Side-chain changes in a nanobody modelled against a Sagittula sensor kinase

The surface covered by the binder, on the sensory box sensor histidine kinase/response regulator of Sagittula, comprised exposed strand edges, the final helix and adjoining loops. All structures and binding effects described here came from computation rather than experiment.

Target sequence, possibly a single domain: MPDKRVLIVDDNADLARLMAEICRVLGHDALVAQDLNSGLEALTAGPRVALTLVDVSLPGGRNGFDFVDQARAIQPDLVYALMSGLGSSAERPAHHEDTTVLQKPIPMDQLKAILGGLKKAP

Starting nanobody: QVQLQESGGGLVQAGGSLRLSCAASGRGFRIEAMGWYRQAPGKERELVATIEDNGDILYADSVRGRFTIARDNAKNTVYLQMNSLNPEDTAVYYCNALMLSLRSREYHSYWGQGTQVTVSS

Modelled complex:
């Protein structure tokens, strides 16, 4: 697919911009959203998003688990990774008890591997 | 569930060698990358070496030329040959596997329990 767009949902603007630039260097268009609502709007606007990287802790008492649940209702085939800063926490719903969370910042080697995986069918 | 089984750590004199192994088991996942990170006391966990599903390998500068990573795809096992060890290599070494869950379409990062490598001068 030529439109392997990445959506990054993170209120840490500097880190989100860094990750977006890494995606672009690796050949992927990237968008940044700083909260749950703007992230969901990005999914319904413009070209199709292939991957979402979402912070577990989001503004306004929201969290990345809630974002993923709502994003899946909009785009059931969305691929995603949850990420968390050192020492951060959010209430984990029971249906996500087995979900693992990538540590922020996502190491360059792991981000490269995730992006390489977008060329494969899940 | 995914399980990582690590082995190969221990105590060795400077200039010596150790071989670490890590076997991943589980169903319903596609392995994107495997490798090792290490954490010395008072320091942050750092990359040592990784190998991607496509064969791409990355080494930390501090281990390049001394450590070799290889994968046995039939066993989902990755090996780290550590040669010319020095005291600065002393750390807990953690296996890591980056996987895509085929059912939930979530990326997961699994960590082993860690194995101590101690290099005496």

Residues are numbered sequentially along each chain, not by an antibody scheme. The binder's CDR3 lay along the target strands around Tyr80 and Thr100, while CDR1 and CDR2 faced the helix and tail running from Asp109 to Lys120. Each round altered the parent, the best design up to that point.

1. Leu98Phe and Arg105Gly, both in CDR3, were predicted to impair binding severely. Leu98 had rested against target Gln110 and Ile114, while Arg105 had covered target Asp77, Leu78 and Val79 and shared a backbone hydrogen bond with Tyr80. The variant could not be placed reliably, and either the added bulk or the lost side chain might have been responsible.

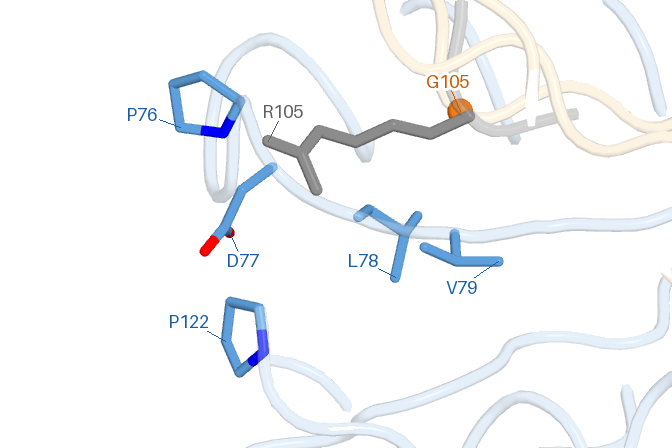
Arg105Gly near target Asp77, Leu78 and Val79, with the old side chain gray, the new one orange and target residues blue. In every panel, a dashed line is a polar contact in that particular model; the text counts only contacts that most of the models share.

2. With Leu98Tyr, Ser104Gly and Arg105Ala, the design ranked far worse. No dependable binding arrangement emerged. Besides disturbing the same positions, this round replaced Ser104, whose backbone had hydrogen-bonded to target Arg72. Glycine can still form such a bond, but may have loosened the loop.

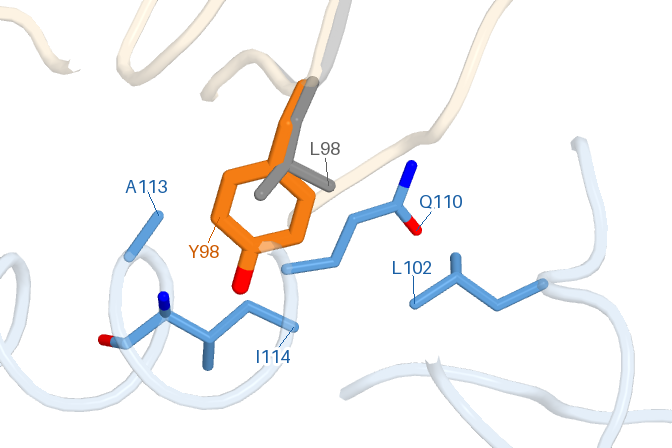
Leu98Tyr, laid onto the parent's pose, with target Gln110, Ala113 and Ile114.

3. Leu58Tyr, Leu98Phe and Arg105Trp made the nanobody much less likely to bind, by the model. Leu58, in CDR2, had only grazed target Asp109, whereas the other positions lay well within the interface. The aromatic rings may have been hard to accommodate, but with the placement uncertain, none could be singled out.

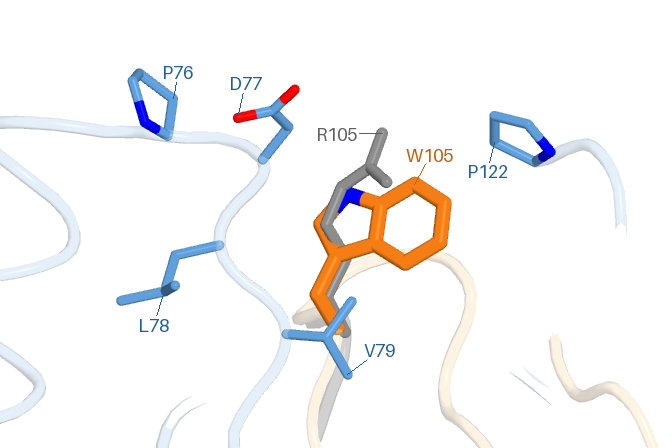
Arg105Trp beside target Pro76, Asp77, Leu78 and Val79.

4. Tyr107Ile and His108Asn were predicted to improve binding greatly, and this variant became the parent. Ile107 kept the tyrosine's contacts with target Val79, Ala81 and Ile114 and its backbone bond to Tyr80, against which it now also rested. It gave up contact with target Leu51 and a hydrogen bond to the Ile114 backbone. Asn108 preserved the histidine's hydrogen bonds to target Thr100 but no longer touched Thr99, and binder Leu100 gained contact with target Val79. A compact, strand-favouring isoleucine plausibly suited this nonpolar patch, although the two changes were not separated.

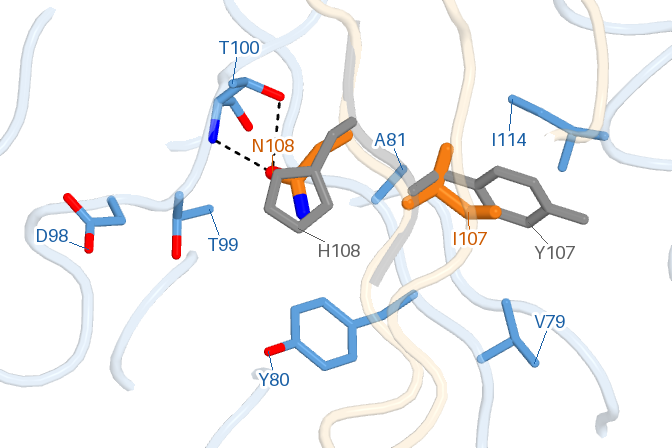
Tyr107Ile and His108Asn among target Val79, Tyr80, Ala81, Thr100 and Ile114.

5. The combination of Ile107Asp, Asn108Ser and Tyr110Phe ranked far below the new parent. Its position on the target was unresolved. Aspartate would have brought a charge among target Val79, Ala81 and Ile114, a likely penalty, though the other changes also altered residues that had met target Thr100.

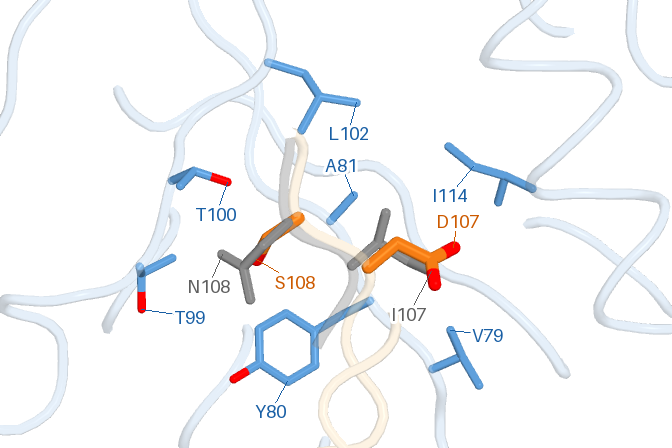
Ile107Asp and Asn108Ser, laid onto the parent's pose, near target Val79, Ala81, Thr100 and Ile114.

6. Arg105Gly, made alone, was predicted to bind far worse. In this parent the arginine lay against target Arg72, Asp77 and Val79, with its backbone paired to Tyr80. Glycine left no credible complex, which suggested that the long side chain helped to hold this stretch of CDR3 in place. This change could also have sufficed to explain round 1.

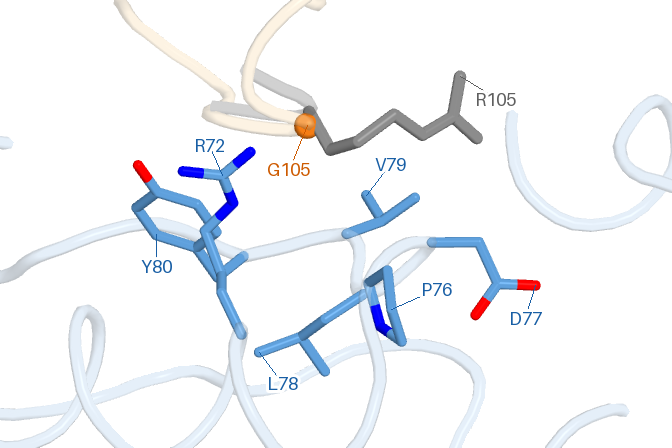
Arg105Gly with target Arg72, Asp77, Val79 and Tyr80.

7. Under Glu52Arg and Leu98Ile, the modelled interface deteriorated sharply. Glu52, in CDR2, had formed a salt bridge with target Lys112 and touched Ala113, so arginine would have set like charges together. Isoleucine also reshaped the side chain facing target Gln110 and Ile114. The model found no settled arrangement, and the blame could not be divided.

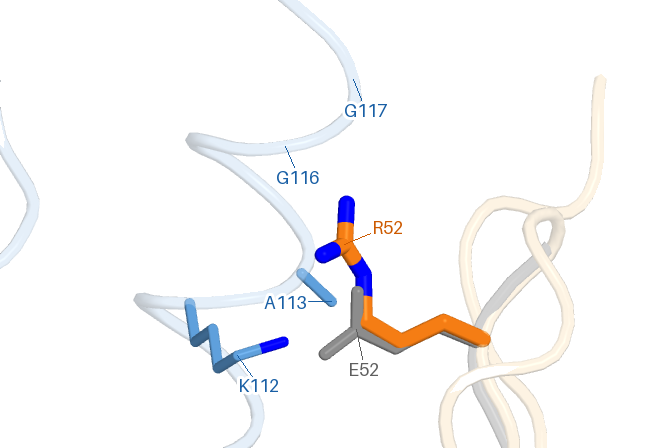
Glu52Arg, laid onto the parent's pose, beside target Lys112 and Ala113.

8. Asp56Glu with Ser104Leu ranked about level with the parent, which was retained. Glu56 maintained the salt bridge to target Lys112, so either acid length appeared workable. Leu104 lost the backbone bond to target Arg72 and only brushed Arg72 and Tyr80. Binder Asp53 and Leu100 also lost close contact with target Lys120 and Val79, respectively, at no evident net cost.

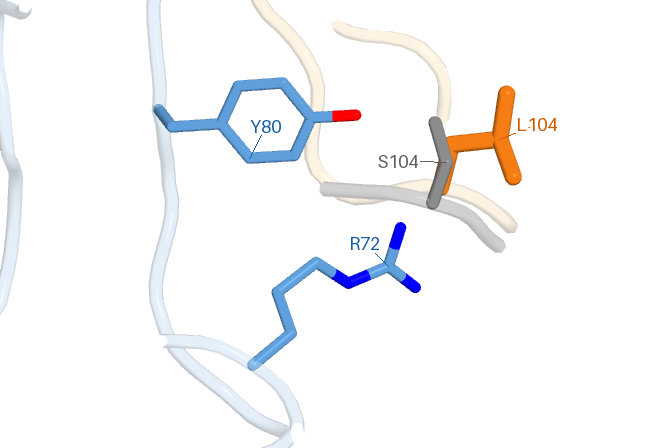
Ser104Leu next to target Arg72 and Tyr80.

9. Asp53Thr and Ser104Thr left the design far less likely to bind, by the model. The complex was too uncertain to show new contacts. Threonine could not replace the salt bridge from Asp53 to target Lys120. Since the bond from position 104 to target Arg72 had just appeared dispensable, the lost charge was a reasonable suspect, although branching at 104 might also have mattered.

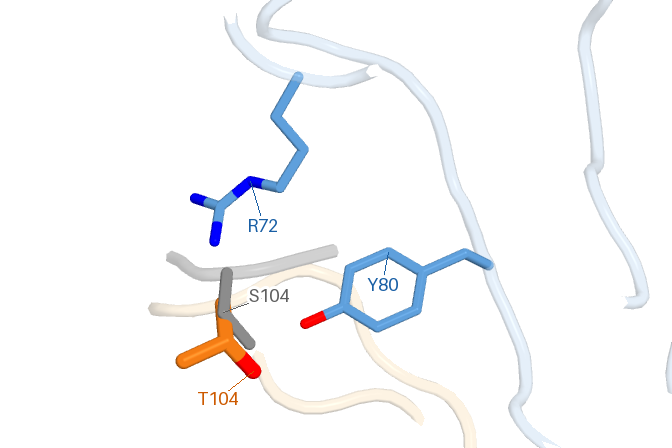
Ser104Thr alongside target Arg72 and Tyr80.

10. Tyr110Leu was predicted to impair binding. The tyrosine had lain against target Thr100, which leucine scarcely reached. A broad ring probably covered this part of the strand better than a shorter aliphatic side chain did.

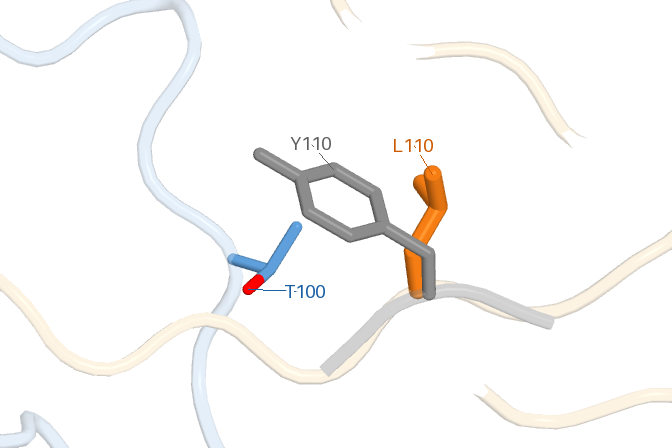
Tyr110Leu facing target Thr100.

11. Glu32Asp together with Ile107Leu ranked much worse. Both changes were chemically conservative, yet no reliable placement remained. A shorter acid in CDR1 might have missed the salt bridge to target Lys120, or leucine's different branching might have fitted poorly against target Val79, Ala81 and Ile114.

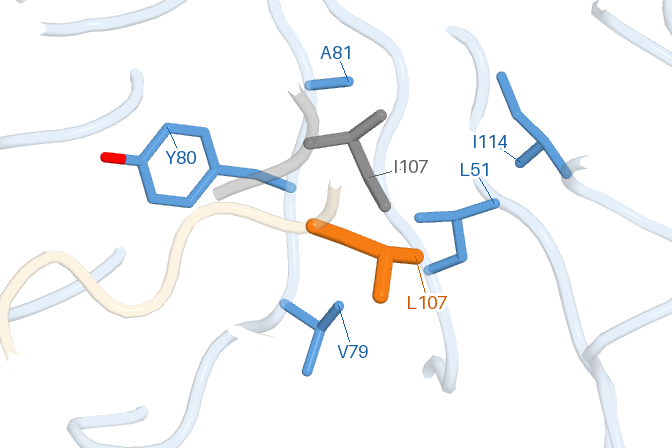
Ile107Leu amid target Leu51, Val79, Ala81 and Ile114.

12. With Ser109Leu the modelled interface improved, and the change was carried forward. Like serine, leucine bonded through its backbone to target Thr100 and touched Leu102, but it presumably offered that leucine a better nonpolar partner. Elsewhere, binder Glu52 and Arg105 gained contact with target Lys112 and Leu78, respectively. Binder Leu47 parted from target Asp109, and binder Asn96 lost its hydrogen bond to target Gln110.

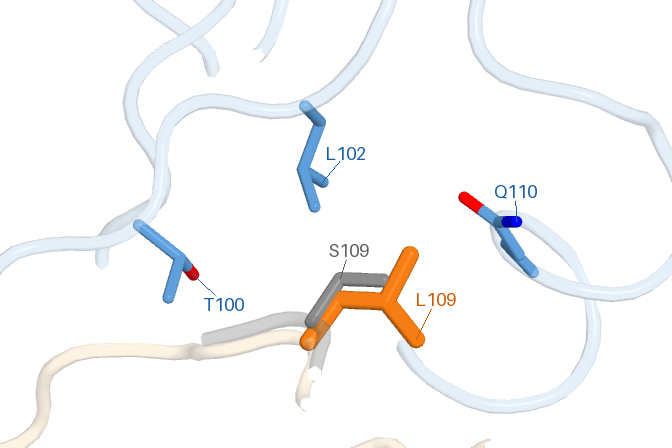
Ser109Leu with target Thr100, Leu102 and Gln110.

13. Arg105Asn was predicted to bind much worse than this parent. Arginine had stretched across target Asp77, Leu78, Val79 and Pro122, and without it the model again failed to position the binder convincingly. Polarity alone seemed insufficient, pointing to a need for arginine's reach, its charge or both.

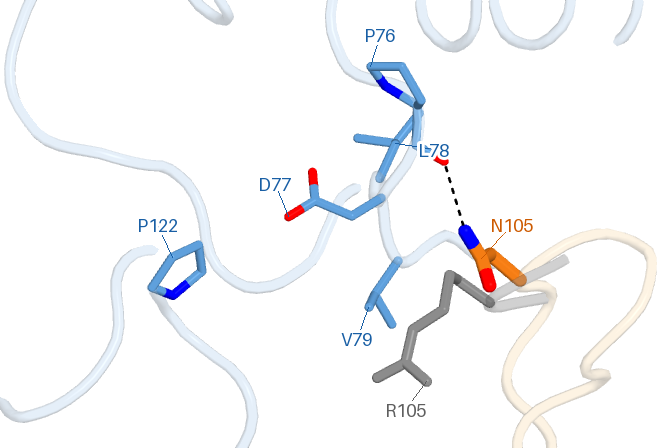
Arg105Asn near target Asp77, Leu78, Val79 and Pro122.

14. The variant carrying Ile31Phe, Leu98Met and Arg105Pro ranked far worse. Ile31 had made no lasting target contact, and methionine put a more flexible chain opposite target Gln110 and Ile114. Proline removed both the arginine side chain and the backbone amide hydrogen, potentially disrupting the pairing with target Tyr80. The uncertain placement matched every earlier replacement of Arg105, so it revealed little about the other changes.

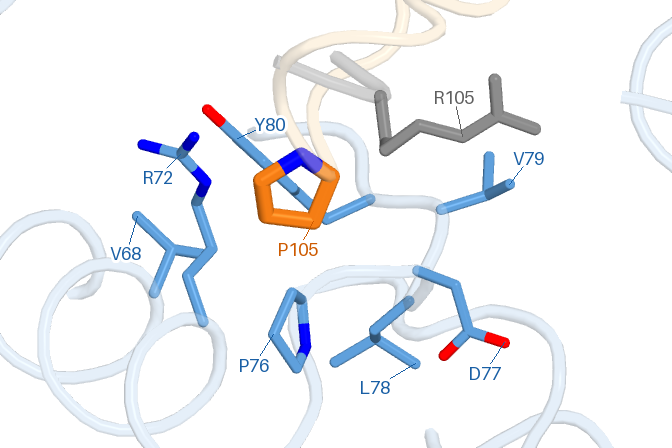
Arg105Pro, laid onto the parent's pose, with target Arg72, Asp77, Val79 and Tyr80.

15. After Leu109Thr, binding was much less likely, by the model. Leucine's contact with target Leu102 and its backbone bond to Thr100 gave way to an unresolved complex. Because serine had been tolerated here, lost hydrophobicity could not be the whole explanation. Threonine's branch next to the backbone may have fitted badly, but the contacts did not establish this.

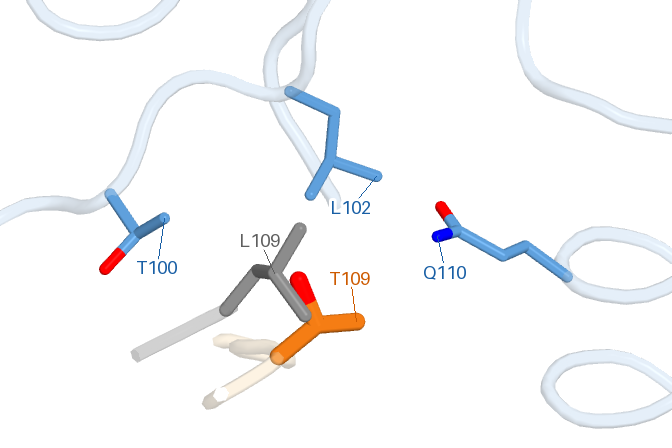
Leu109Thr beside target Thr100, Leu102 and Gln110.

16. Glu52Phe and Glu106Arg together were predicted to impair binding. Phe52 lay against target Asp109, Lys112 and Ala113, but the salt bridges to Lys112 from both binder positions 52 and 56 disappeared. Arg106 kept a hydrogen bond to target Thr99 and reached Asp98, while losing the one to Tyr80. The binder framework gained contacts with target Asp109, whereas binder Arg105 and Tyr110 drew away from target Leu78 and Thr100. The gains apparently did not repay these losses.

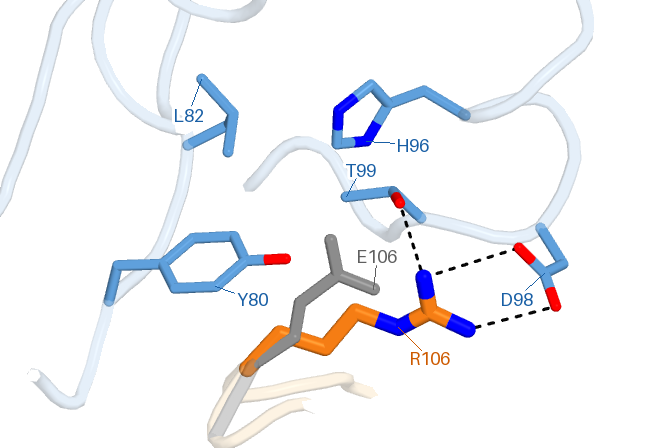
Glu106Arg with target Tyr80, Asp98 and Thr99.

17. Glu32Phe, Glu52Asp and Glu106Gly ranked better and were adopted. Phe32 exchanged the salt bridge to target Lys120 for contact with Ala113, Ile114, Gly117 and Leu118, a nonpolar helix face well suited to a ring. Asp52 kept contact with target Ala113 but not Lys112, and Gly106 gave up the hydrogen bonds to target Tyr80 and Thr99. Binder Asp53 and Asn54 gained hydrogen bonds to target Lys120, and binder Leu58 settled against target Asp109 as binder Tyr37 lost its bond there. Burial of the ring was a plausible source of the gain, but no variant isolated it.

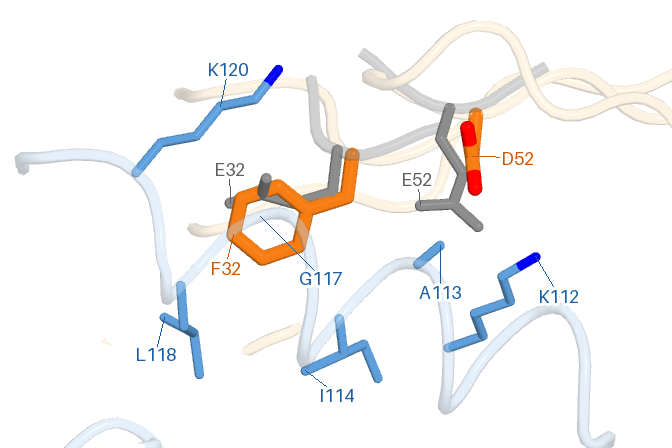
Glu32Phe and Glu52Asp against target Lys112, Ala113, Ile114, Gly117, Leu118 and Lys120.

The design from round 17 was the best overall. It combined Glu32Phe, Glu52Asp, Glu106Gly, Tyr107Ile, His108Asn and Ser109Leu, ranked far above the starting nanobody and had a confidently modelled interface.

Final sequence: QVQLQESGGGLVQAGGSLRLSCAASGRGFRIFAMGWYRQAPGKERELVATIDDNGDILYADSVRGRFTIARDNAKNTVYLQMNSLNPEDTAVYYCNALMLSLRSRGINLYWGQGTQVTVSS

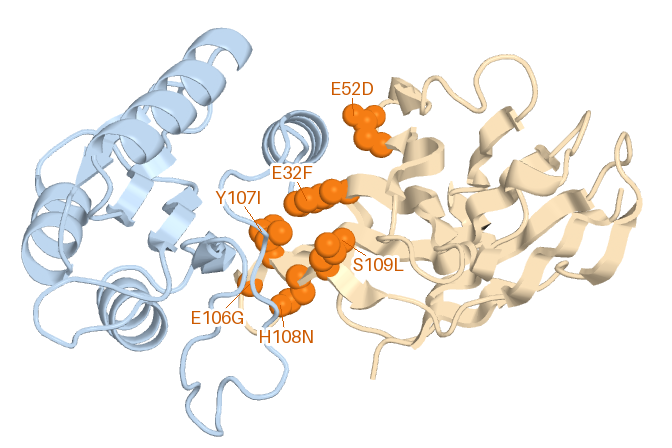
The whole final complex, with the target pale blue, the binder pale orange and side chains differing from the start as orange spheres.

The predictions favoured a CDR3 whose backbone paired with target Tyr80 and Thr100. Single changes supported binder Arg105 across the target's Asp77 to Val79 segment, Leu109 against target Leu102, and the ring of Tyr110 over target Thr100. Combined changes supported Ile107 on the nonpolar patch of target Val79, Ala81 and Ile114, Asn108 hydrogen-bonding to target Thr100, and Phe32 on the target helix. Binder Leu98 remained against target Ile114, though its replacements were never tested alone. The favoured design also kept acids at binder positions 53 and 56, opposite target Lys120 and Lys112, while it managed without the original glutamate interactions at 32, 52 and 106. The predictions argued against glycine or asparagine at binder position 105, threonine at 109 and leucine at 110, and more tentatively against burying a charge at 107 or presenting a positive one to target Lys112.